# Reading a minibinder's interface with a Rieske domain

The target is a Rieske domain-containing protein from the bacterial candidate phyla.

Target sequence: MARVKVLELAALPPGQAALVSVEGQDVALFHRGNEIFAIGNTCPHQGGNLADGFIEGTIVTCPLHGWEFDLPSGACMTIPGESVPRYAVTVEDGAVFLEEAP

Starting minibinder, 94 residues: HLHIIYIILILYYYNKIEKENQKMRRILERGLERAYQEYLRSRDSSGGEPRVIPRIIEGLTEEERRELRELRRILRPYNREENRLIREYERLQQ

Predicted starting complex, target first:
Amino acid sequence: MARVKVLELAALPPGQAALVSVEGQDVALFHRGNEIFAIGNTCPHQGGNLADGFIEGTIVTCPLHGWEFDLPSGACMTIPGESVPRYAVTVEDGAVFLEEAP
Amino acid sequence: HLHIIYIILILYYYNKIEKENQKMRRILERGLERAYQEYLRSRDSSGGEPRVIPRIIEGLTEEERRELRELRRILRPYNREENRLIREYERLQQ
Repeated sequence: MARVKVLELAALPPGQAALVSVEGQDVALFHRGNEIFAIGNTCPHQGGNLADGFIEGTIVTCPLHGWEFDLPSGACMTIPGESVPRYAVTVEDGAVFLEEAP
Repeated sequence: HLHIIYIILILYYYNKIEKENQKMRRILERGLERAYQEYLRSRDSSGGEPRVIPRIIEGLTEEERRELRELRRILRPYNREENRLIREYERLQQ
């Protein structure tokens, strides 16, 4: 995936989450502290929206059944071996860019 | 009838998970409603439409955060056991 601008930084204040679509994939963005994390939005369990989840520290809890995901890595903390895609985030000139790192 | 026992156990954990998830969803819905009302109030004062609709995180009280942390602790072992039982059931079907 080439680097893609997905939103203005001002549209994602610290402590907030956003849902964007990149090349047909839903991506959840989370502004935590001085970092923005980006992971696949769709929980692999039953399709819950992670952008709507409960967030503490760097862990988001899916609102449907409570599966937990580590924001830096996309790994599921509840069920070992499960994960969502992780995206690299860069911020440049007030814009947020995503890039999938395979 | 091993298959029936697995189905019964999977349904047992499914129902326990669903009971706790109903509590979690009600809390999250209240938080989202509060965040949305605050968003509407701030939009009216600034005059433009924001590009990002607020998410739950801004609307939760500290007590609600504590309740959600407890629900997460309760749900984790139930989710793990349900998943284990489903995997075993699928293995027996092969």

The site spans strands and loops of the target. Its strands present the aromatic F54 and W67 and the acidic E56 and E68, while its loops supply D52, P63 to H65, and M77 to I79. The binder meets this surface with two helices and the loop between them.

All structures here, and every rise or fall in binding, come from computation and have not been checked by experiment. Each trial is made on the working design, meaning the best so far, and is compared with it.

## The binder's loop and second helix

Trial 1. Binder R55, in the loop, lies against target A17 and A51 and forms a salt bridge with D52. Is predicted binding preserved, improved, or reduced following R55→H?

Prediction: Preserved. Histidine keeps the same neighbours, hydrogen-bonds to target D52, and pairs its backbone with that of target A17. These bonds may make up for the salt bridge. With no clear gain, the starting sequence remains the working design.

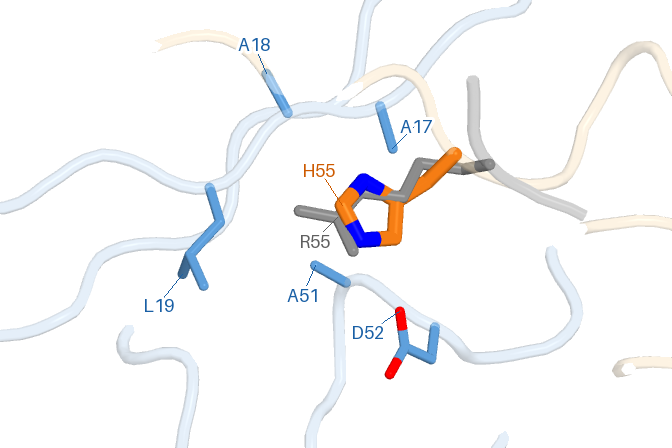
R55→H beside target A17, A51 and D52, with the old side chain in gray, the new one in orange and target residues in blue. Each close-up shows one of several predicted models, with close polar atoms joined by dashes; the text goes by what most predictions agree on, which may be fewer bonds.

Trial 2. Binder N79, on the second helix, hydrogen-bonds to the backbone of target H65 and to W67, against which it also rests. Does N79→G confer improved recognition of the target?

Prediction: No, modelled recognition worsens. The variant cannot be placed reliably on the target. Glycine has no side chain to make those bonds and tends to loosen helices, and either could contribute.

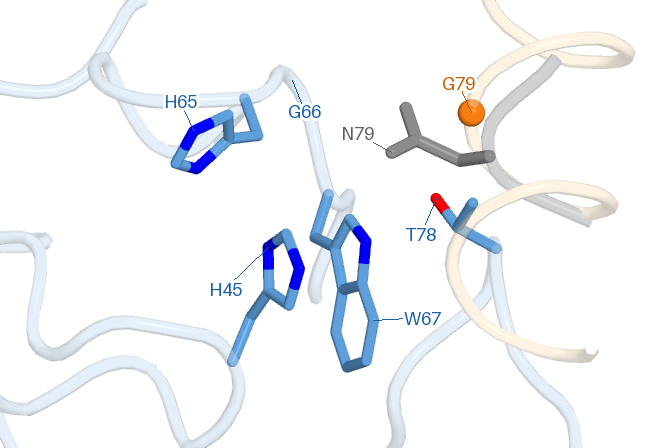
N79→G, laid onto the working design's pose, near target H65 and W67.

Trial 3. Binder L75, a helical turn earlier, only grazes target H65 and G66. Is the expected effect of L75→H on affinity enhancing, neutral, or detrimental?

Prediction: Detrimental. No dependable arrangement of the complex emerges, and leucine's faint contacts do not explain the loss. Perhaps a polar ring fits poorly in this space.

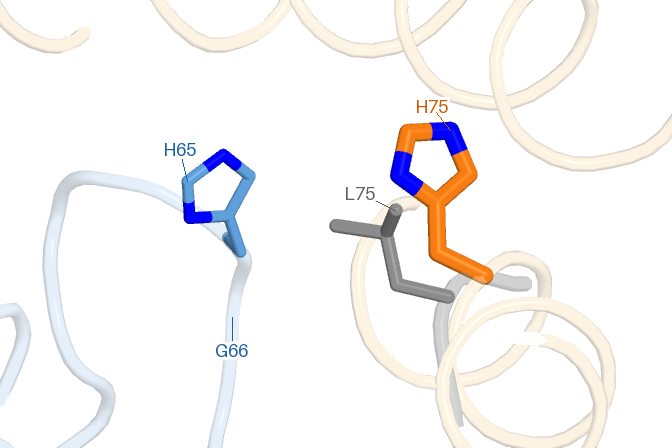
L75→H, overlaid on the working design's pose, beside target H65 and G66.

Trial 4. Binder I57, in the loop, touches target G15 and I55, while binder R76, on the second helix, forms a salt bridge with target E68. Is it true that I57→Q with R76→Q would leave binding unaffected?

Prediction: No, binding is expected to drop. Binder Q57 stays against target I55 and hydrogen-bonds to the G53 backbone. Binder Q76 rests on target T78, and binder V52 leaves target A11 and A18. Losing the salt bridge is a plausible cost, but the trial does not separate the changes.

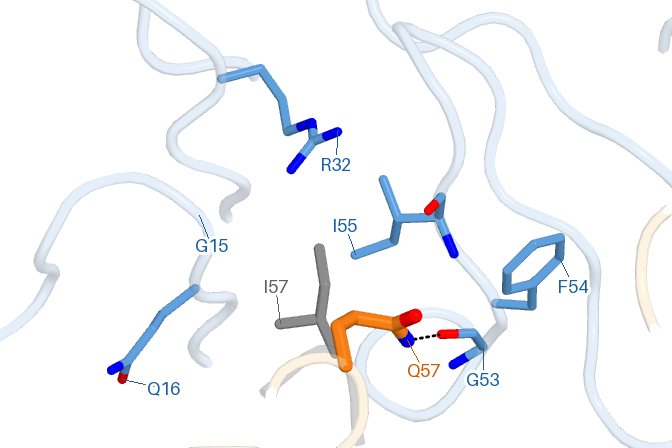
I57→Q among target G15, G53, F54 and I55.

## The helices, from target P63 to T78

Trial 5. Binder L28, on the first helix, sits against target P63, and binder E82, on the second, scarcely reaches target H45. Does the variant with L28→P and E82→M enhance binding?

Prediction: No, it greatly reduces computed binding. The binder's position becomes uncertain. Proline lacks the backbone hydrogen that a helix needs, which makes it the natural suspect, although neither change is tested alone.

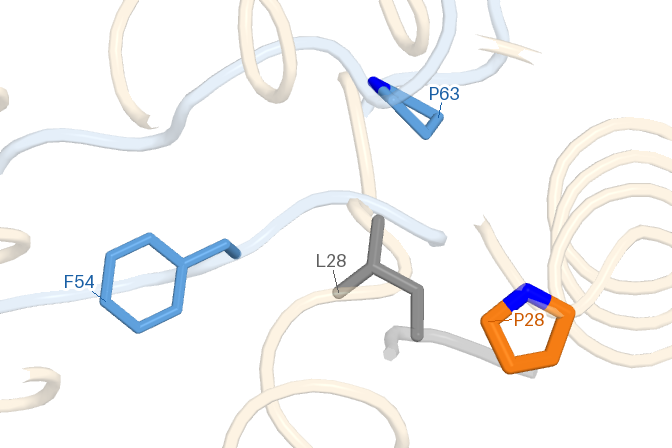
L28→P, superimposed on the working design's pose, near target F54 and P63.

Trial 6. Binder R80, on the second helix, hydrogen-bonds to the backbone of target M77 and T78 and leans on T78. Binder E82 lies at the fringe, by target H45. Is modelled binding preserved, improved, or reduced following R80→G with E82→N?

Prediction: Preserved. Neither new residue holds a steady contact, and the binder shifts. Its first helix loses packing on target P63 and a hydrogen bond to L64, while binder R51 picks up target V6 and the S21 backbone. The new contacts may offset the lost ones. The pair is not kept.

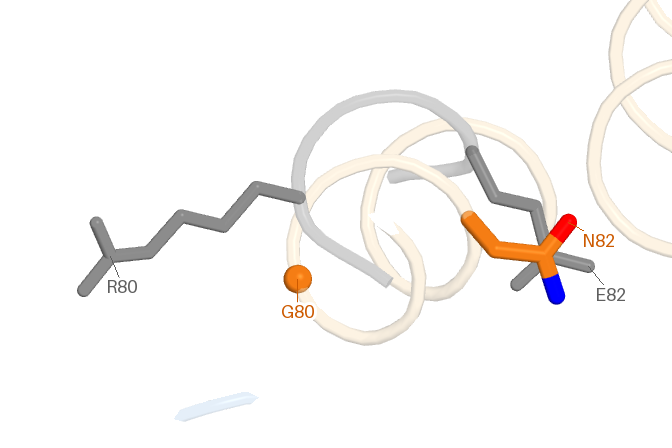
R80→G and E82→N, with the old binder laid onto the new pose and no target residue close enough to draw.

Trial 7. Binder R55 pairs with target D52 and touches A17 and A51. Binder L68, on the second helix, lies against target F54. Does R55→A with L68→P confer improved recognition?

Prediction: No, computed recognition worsens sharply. There is no trustworthy placement to inspect. Alanine cannot form the salt bridge, and proline may distort the helix where it covers an aromatic ring, so both could share the blame.

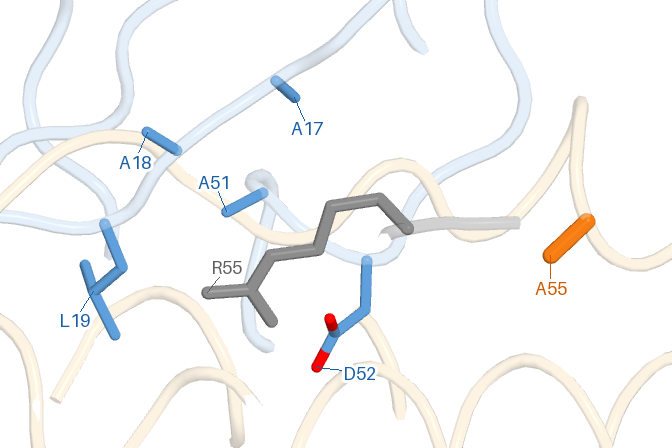
R55→A, laid onto the working design's pose, near target A17, A51 and D52.

Trial 8. Consider binder E82 alone, with its glancing contact to target H45. How would you classify the predicted effect of E82→T on affinity: enhancing, neutral, or detrimental?

Prediction: Neutral. Threonine makes no lasting contact, which suggests that this position contributes little. Some packing between the binder's loop and target A11, A17 and A18 also disappears, without evident cost.

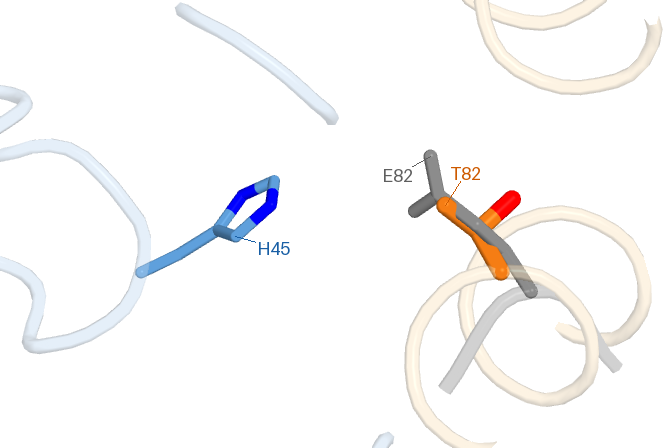
E82→T beside target H45.

## Facing the target's aromatic and acidic residues

Trial 9. Return to binder N79, whose amide bonds to target W67 and the H65 backbone. Is it true that N79→H would leave binding unaffected?

Prediction: No, binding is expected to fall steeply. The variant finds no convincing position on the target. Histidine can form hydrogen bonds too, but its larger ring probably cannot match asparagine's geometry. Since glycine also fares poorly, both size and polarity seem to matter.

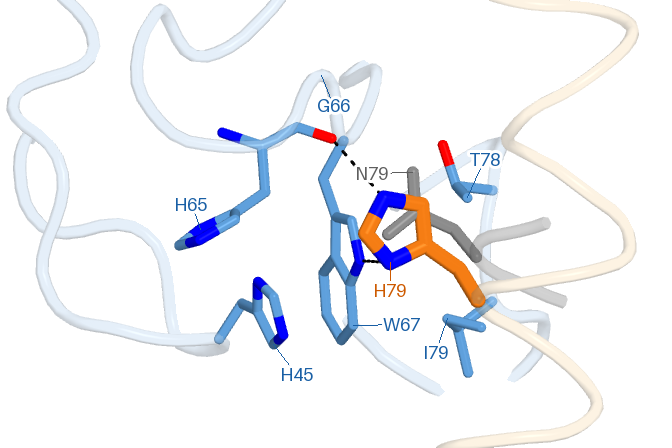
N79→H among target H65, G66, W67 and T78.

Trial 10. Binder R72, on the second helix, lies along target E68 and forms a salt bridge with it. Does the R72→Y variant enhance binding?

Prediction: No, it reduces modelled binding by a large margin. The geometry of the complex is left in doubt. The likely reason is that a rigid, neutral ring cannot replace a flexible positive side chain beside glutamate.

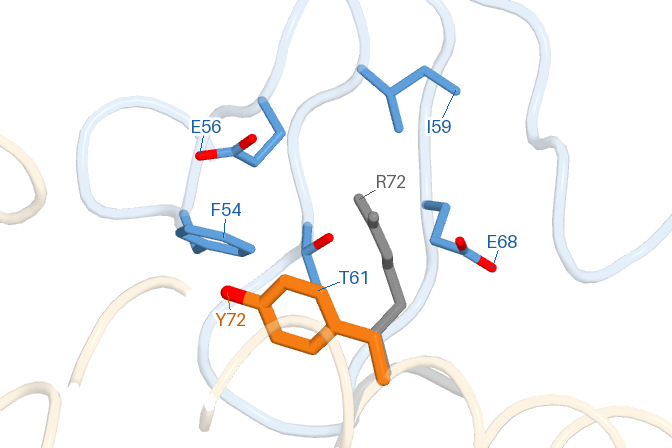
R72→Y, overlaid on the working design's pose, near target E56, T61 and E68.

Trial 11. Binder I57 touches target G15 and I55, and binder R65, on the second helix, forms a salt bridge with target E56. Is computed binding preserved, improved, or reduced following I57→D with R65→E?

Prediction: Reduced. Binder D57 meets target F54 and hydrogen-bonds to the I55 backbone, but binder E65 has no steady partner. Other loop contacts rearrange, and binder L28 leaves target P63. Adding negative charge at both positions may be unfavorable near an acidic surface, though the cost cannot be assigned to either.

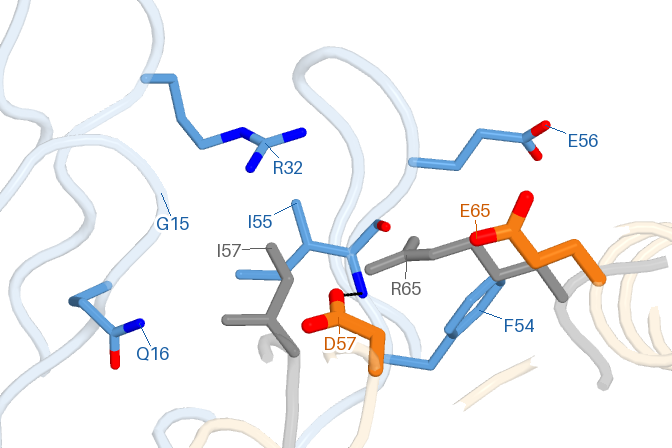
I57→D and R65→E near target G15, F54, I55 and E56.

Trial 12. Now take binder I57 by itself, again starting against target G15 and I55. Does I57→S confer improved recognition?

Prediction: No; predicted recognition is about the same. Serine holds no stable contact, and binder V52 slips off target A18. A large hydrophobic side chain therefore appears unnecessary at binder position 57.

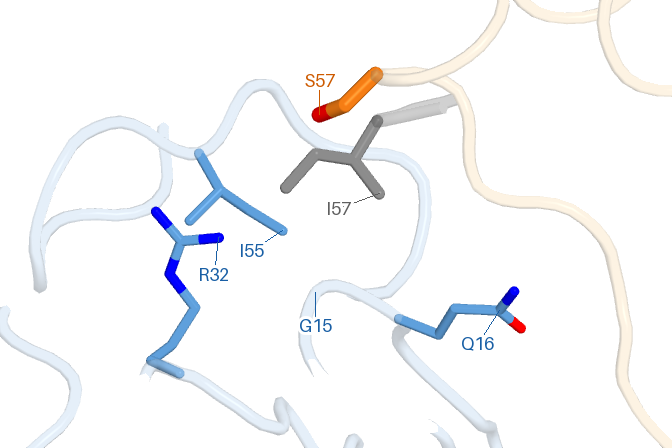
I57→S beside target G15, Q16 and I55.

## Along the target's loop backbones

Trial 13. Binder R80 reaches the backbone of target M77 and T78. Is the modelled effect of R80→T on affinity enhancing, neutral, or detrimental?

Prediction: Detrimental. The binder cannot be positioned with confidence. Lost hydrogen bonds are an incomplete explanation, because glycine here is tolerated alongside E82→N in a shifted pose. Threonine may lose those bonds without finding similar compensation. The working design is still the starting sequence.

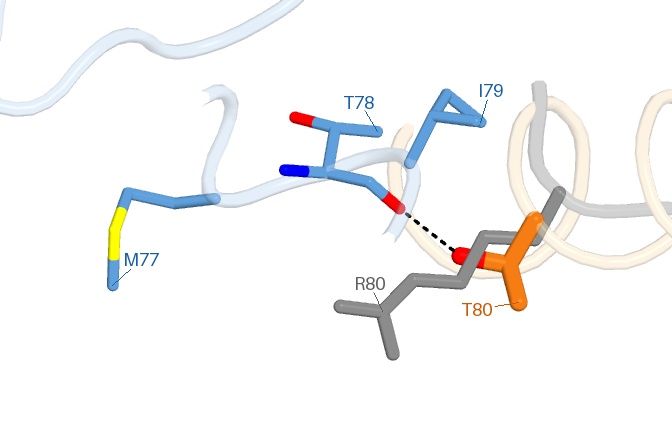
R80→T near target M77, T78 and I79.

Trial 14. Binder N21, on the first helix, presses against target L64 and H65 and hydrogen-bonds to the L64 backbone. Is it true that N21→A would leave binding unaffected?

Prediction: No, binding is expected to rise substantially. Alanine only brushes target L64 and H65, and binder V52 loses target A18, so the contacts do not explain the gain. Alanine favors helices, and its small size may let this one settle more comfortably without burying a polar amide. N21→A enters the working design.

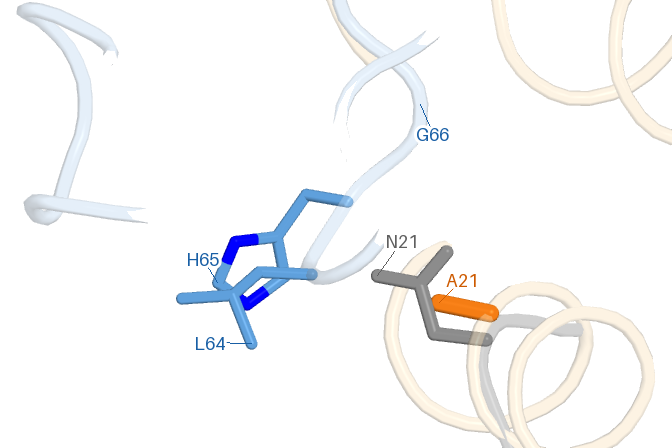
N21→A beside target L64, H65 and G66.

## Around target D52 to E56, and W67

Trial 15. In the new working design, binder I56 lightly touches target D52 and G53, and its loop neighbour I57 rests on target I55. Does the variant with I56→P and I57→Q enhance binding?

Prediction: Yes, it enhances computed binding. Binder P56 sits against target D52, while binder Q57 keeps target I55 and hydrogen-bonds to the G15 backbone. Binder V52 gains a backbone bond to target A11 and regains A18, and binder R65 bonds to the target's I55 backbone.

Proline may steady the loop while glutamine adds a polar anchor. Neither earns the credit alone, and I57→Q is also part of the unfavorable pair in trial 4. Both changes are carried forward.

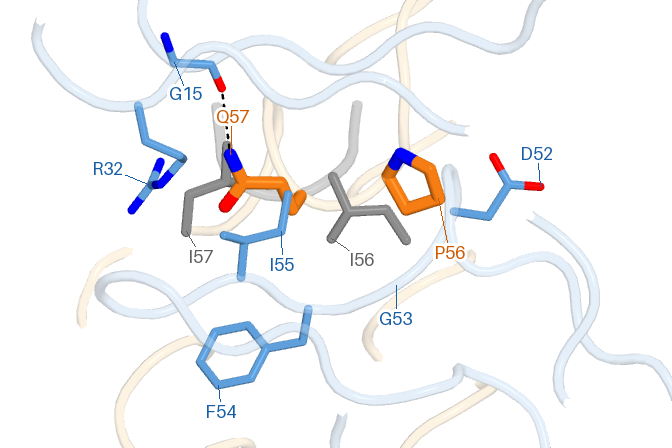
I56→P and I57→Q among target G15, D52, G53 and I55.

Trial 16. Binder R65 now touches target F54, bonds to the I55 backbone and forms a salt bridge with E56. Is predicted binding preserved, improved, or reduced following R65→E?

Prediction: Preserved. Glutamate still lies against target F54, and binder R72 takes up a salt bridge with target E56, which may cushion the charge reversal. Binder Q57 moves its hydrogen bond from the backbone of target G15 to that of I55. The working design keeps R65.

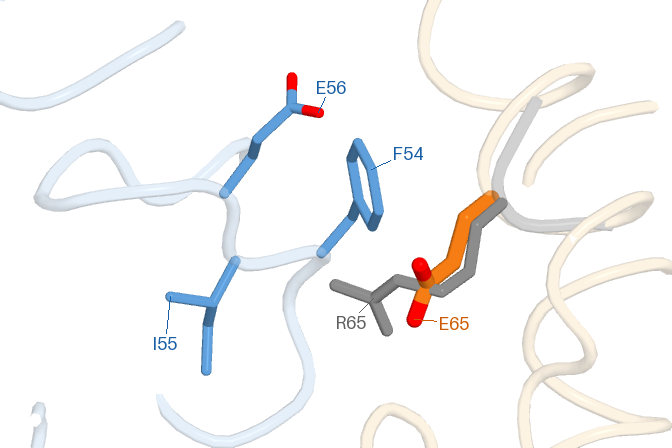
R65→E beside target F54, I55 and E56.

Trial 17. Binder R65 engages target F54, I55 and E56, while binder N79 bonds to target H65 and W67. Does R65→L with N79→S confer improved recognition?

Prediction: No, modelled recognition worsens. Leucine retains only target F54, and serine hardly reaches target H65, W67, T78 and I79. The binder's loop trades contacts with target A11, A18 and A51 for others along G53 to I55. Earlier single changes point to the loss of asparagine as the likelier cause, though this pair cannot establish that.

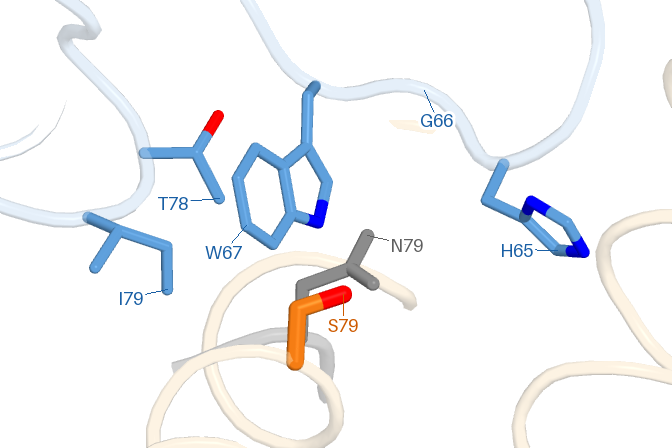
N79→S near target H65, W67, T78 and I79.

## What this target wants from a binder

The best design overall carries N21→A, I56→P and I57→Q. It is predicted to bind far better than the start, and its interface is modelled with confidence.

Final sequence: HLHIIYIILILYYYNKIEKEAQKMRRILERGLERAYQEYLRSRDSSGGEPRVIPRPQEGLTEEERRELRELRRILRPYNREENRLIREYERLQQ

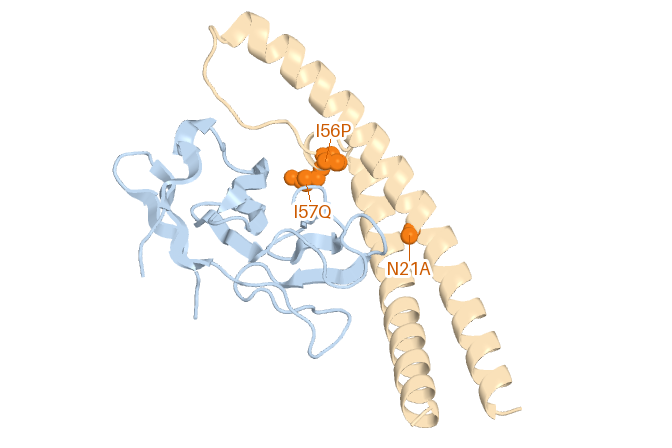
The whole final complex, with the target in pale blue, the binder in pale orange and the side chains that differ from the start as orange spheres.

On the binder's second helix, the predictions favor asparagine at 79, where its amide meets target H65 and W67, and arginine at 72, facing target E68. They also favor keeping binder L75 and R80. Support for binder R76 by target E68, and for binder L68 on target F54, comes only from paired changes.

On the first helix, they favor a small alanine at 21 beside target H65, with the binder's hydrophobic I17, M24 and L28 retained over target H65 and P63. In the loop, they favor P56 and Q57 together, and accept either arginine or histidine at 55 as a partner for target D52. Binder positions 57, 65 and 82 each tolerate a quite different side chain.

The predictions argue against replacing binder N79 or R72 and, less directly, against proline within the helices or acidic residues at both 57 and 65. A hydrogen bond alone does not show that a residue is worth keeping: binder N21 and N79 both bond to the target's backbone, yet predicted binding rises when the first becomes alanine and falls in every variant that replaces the second.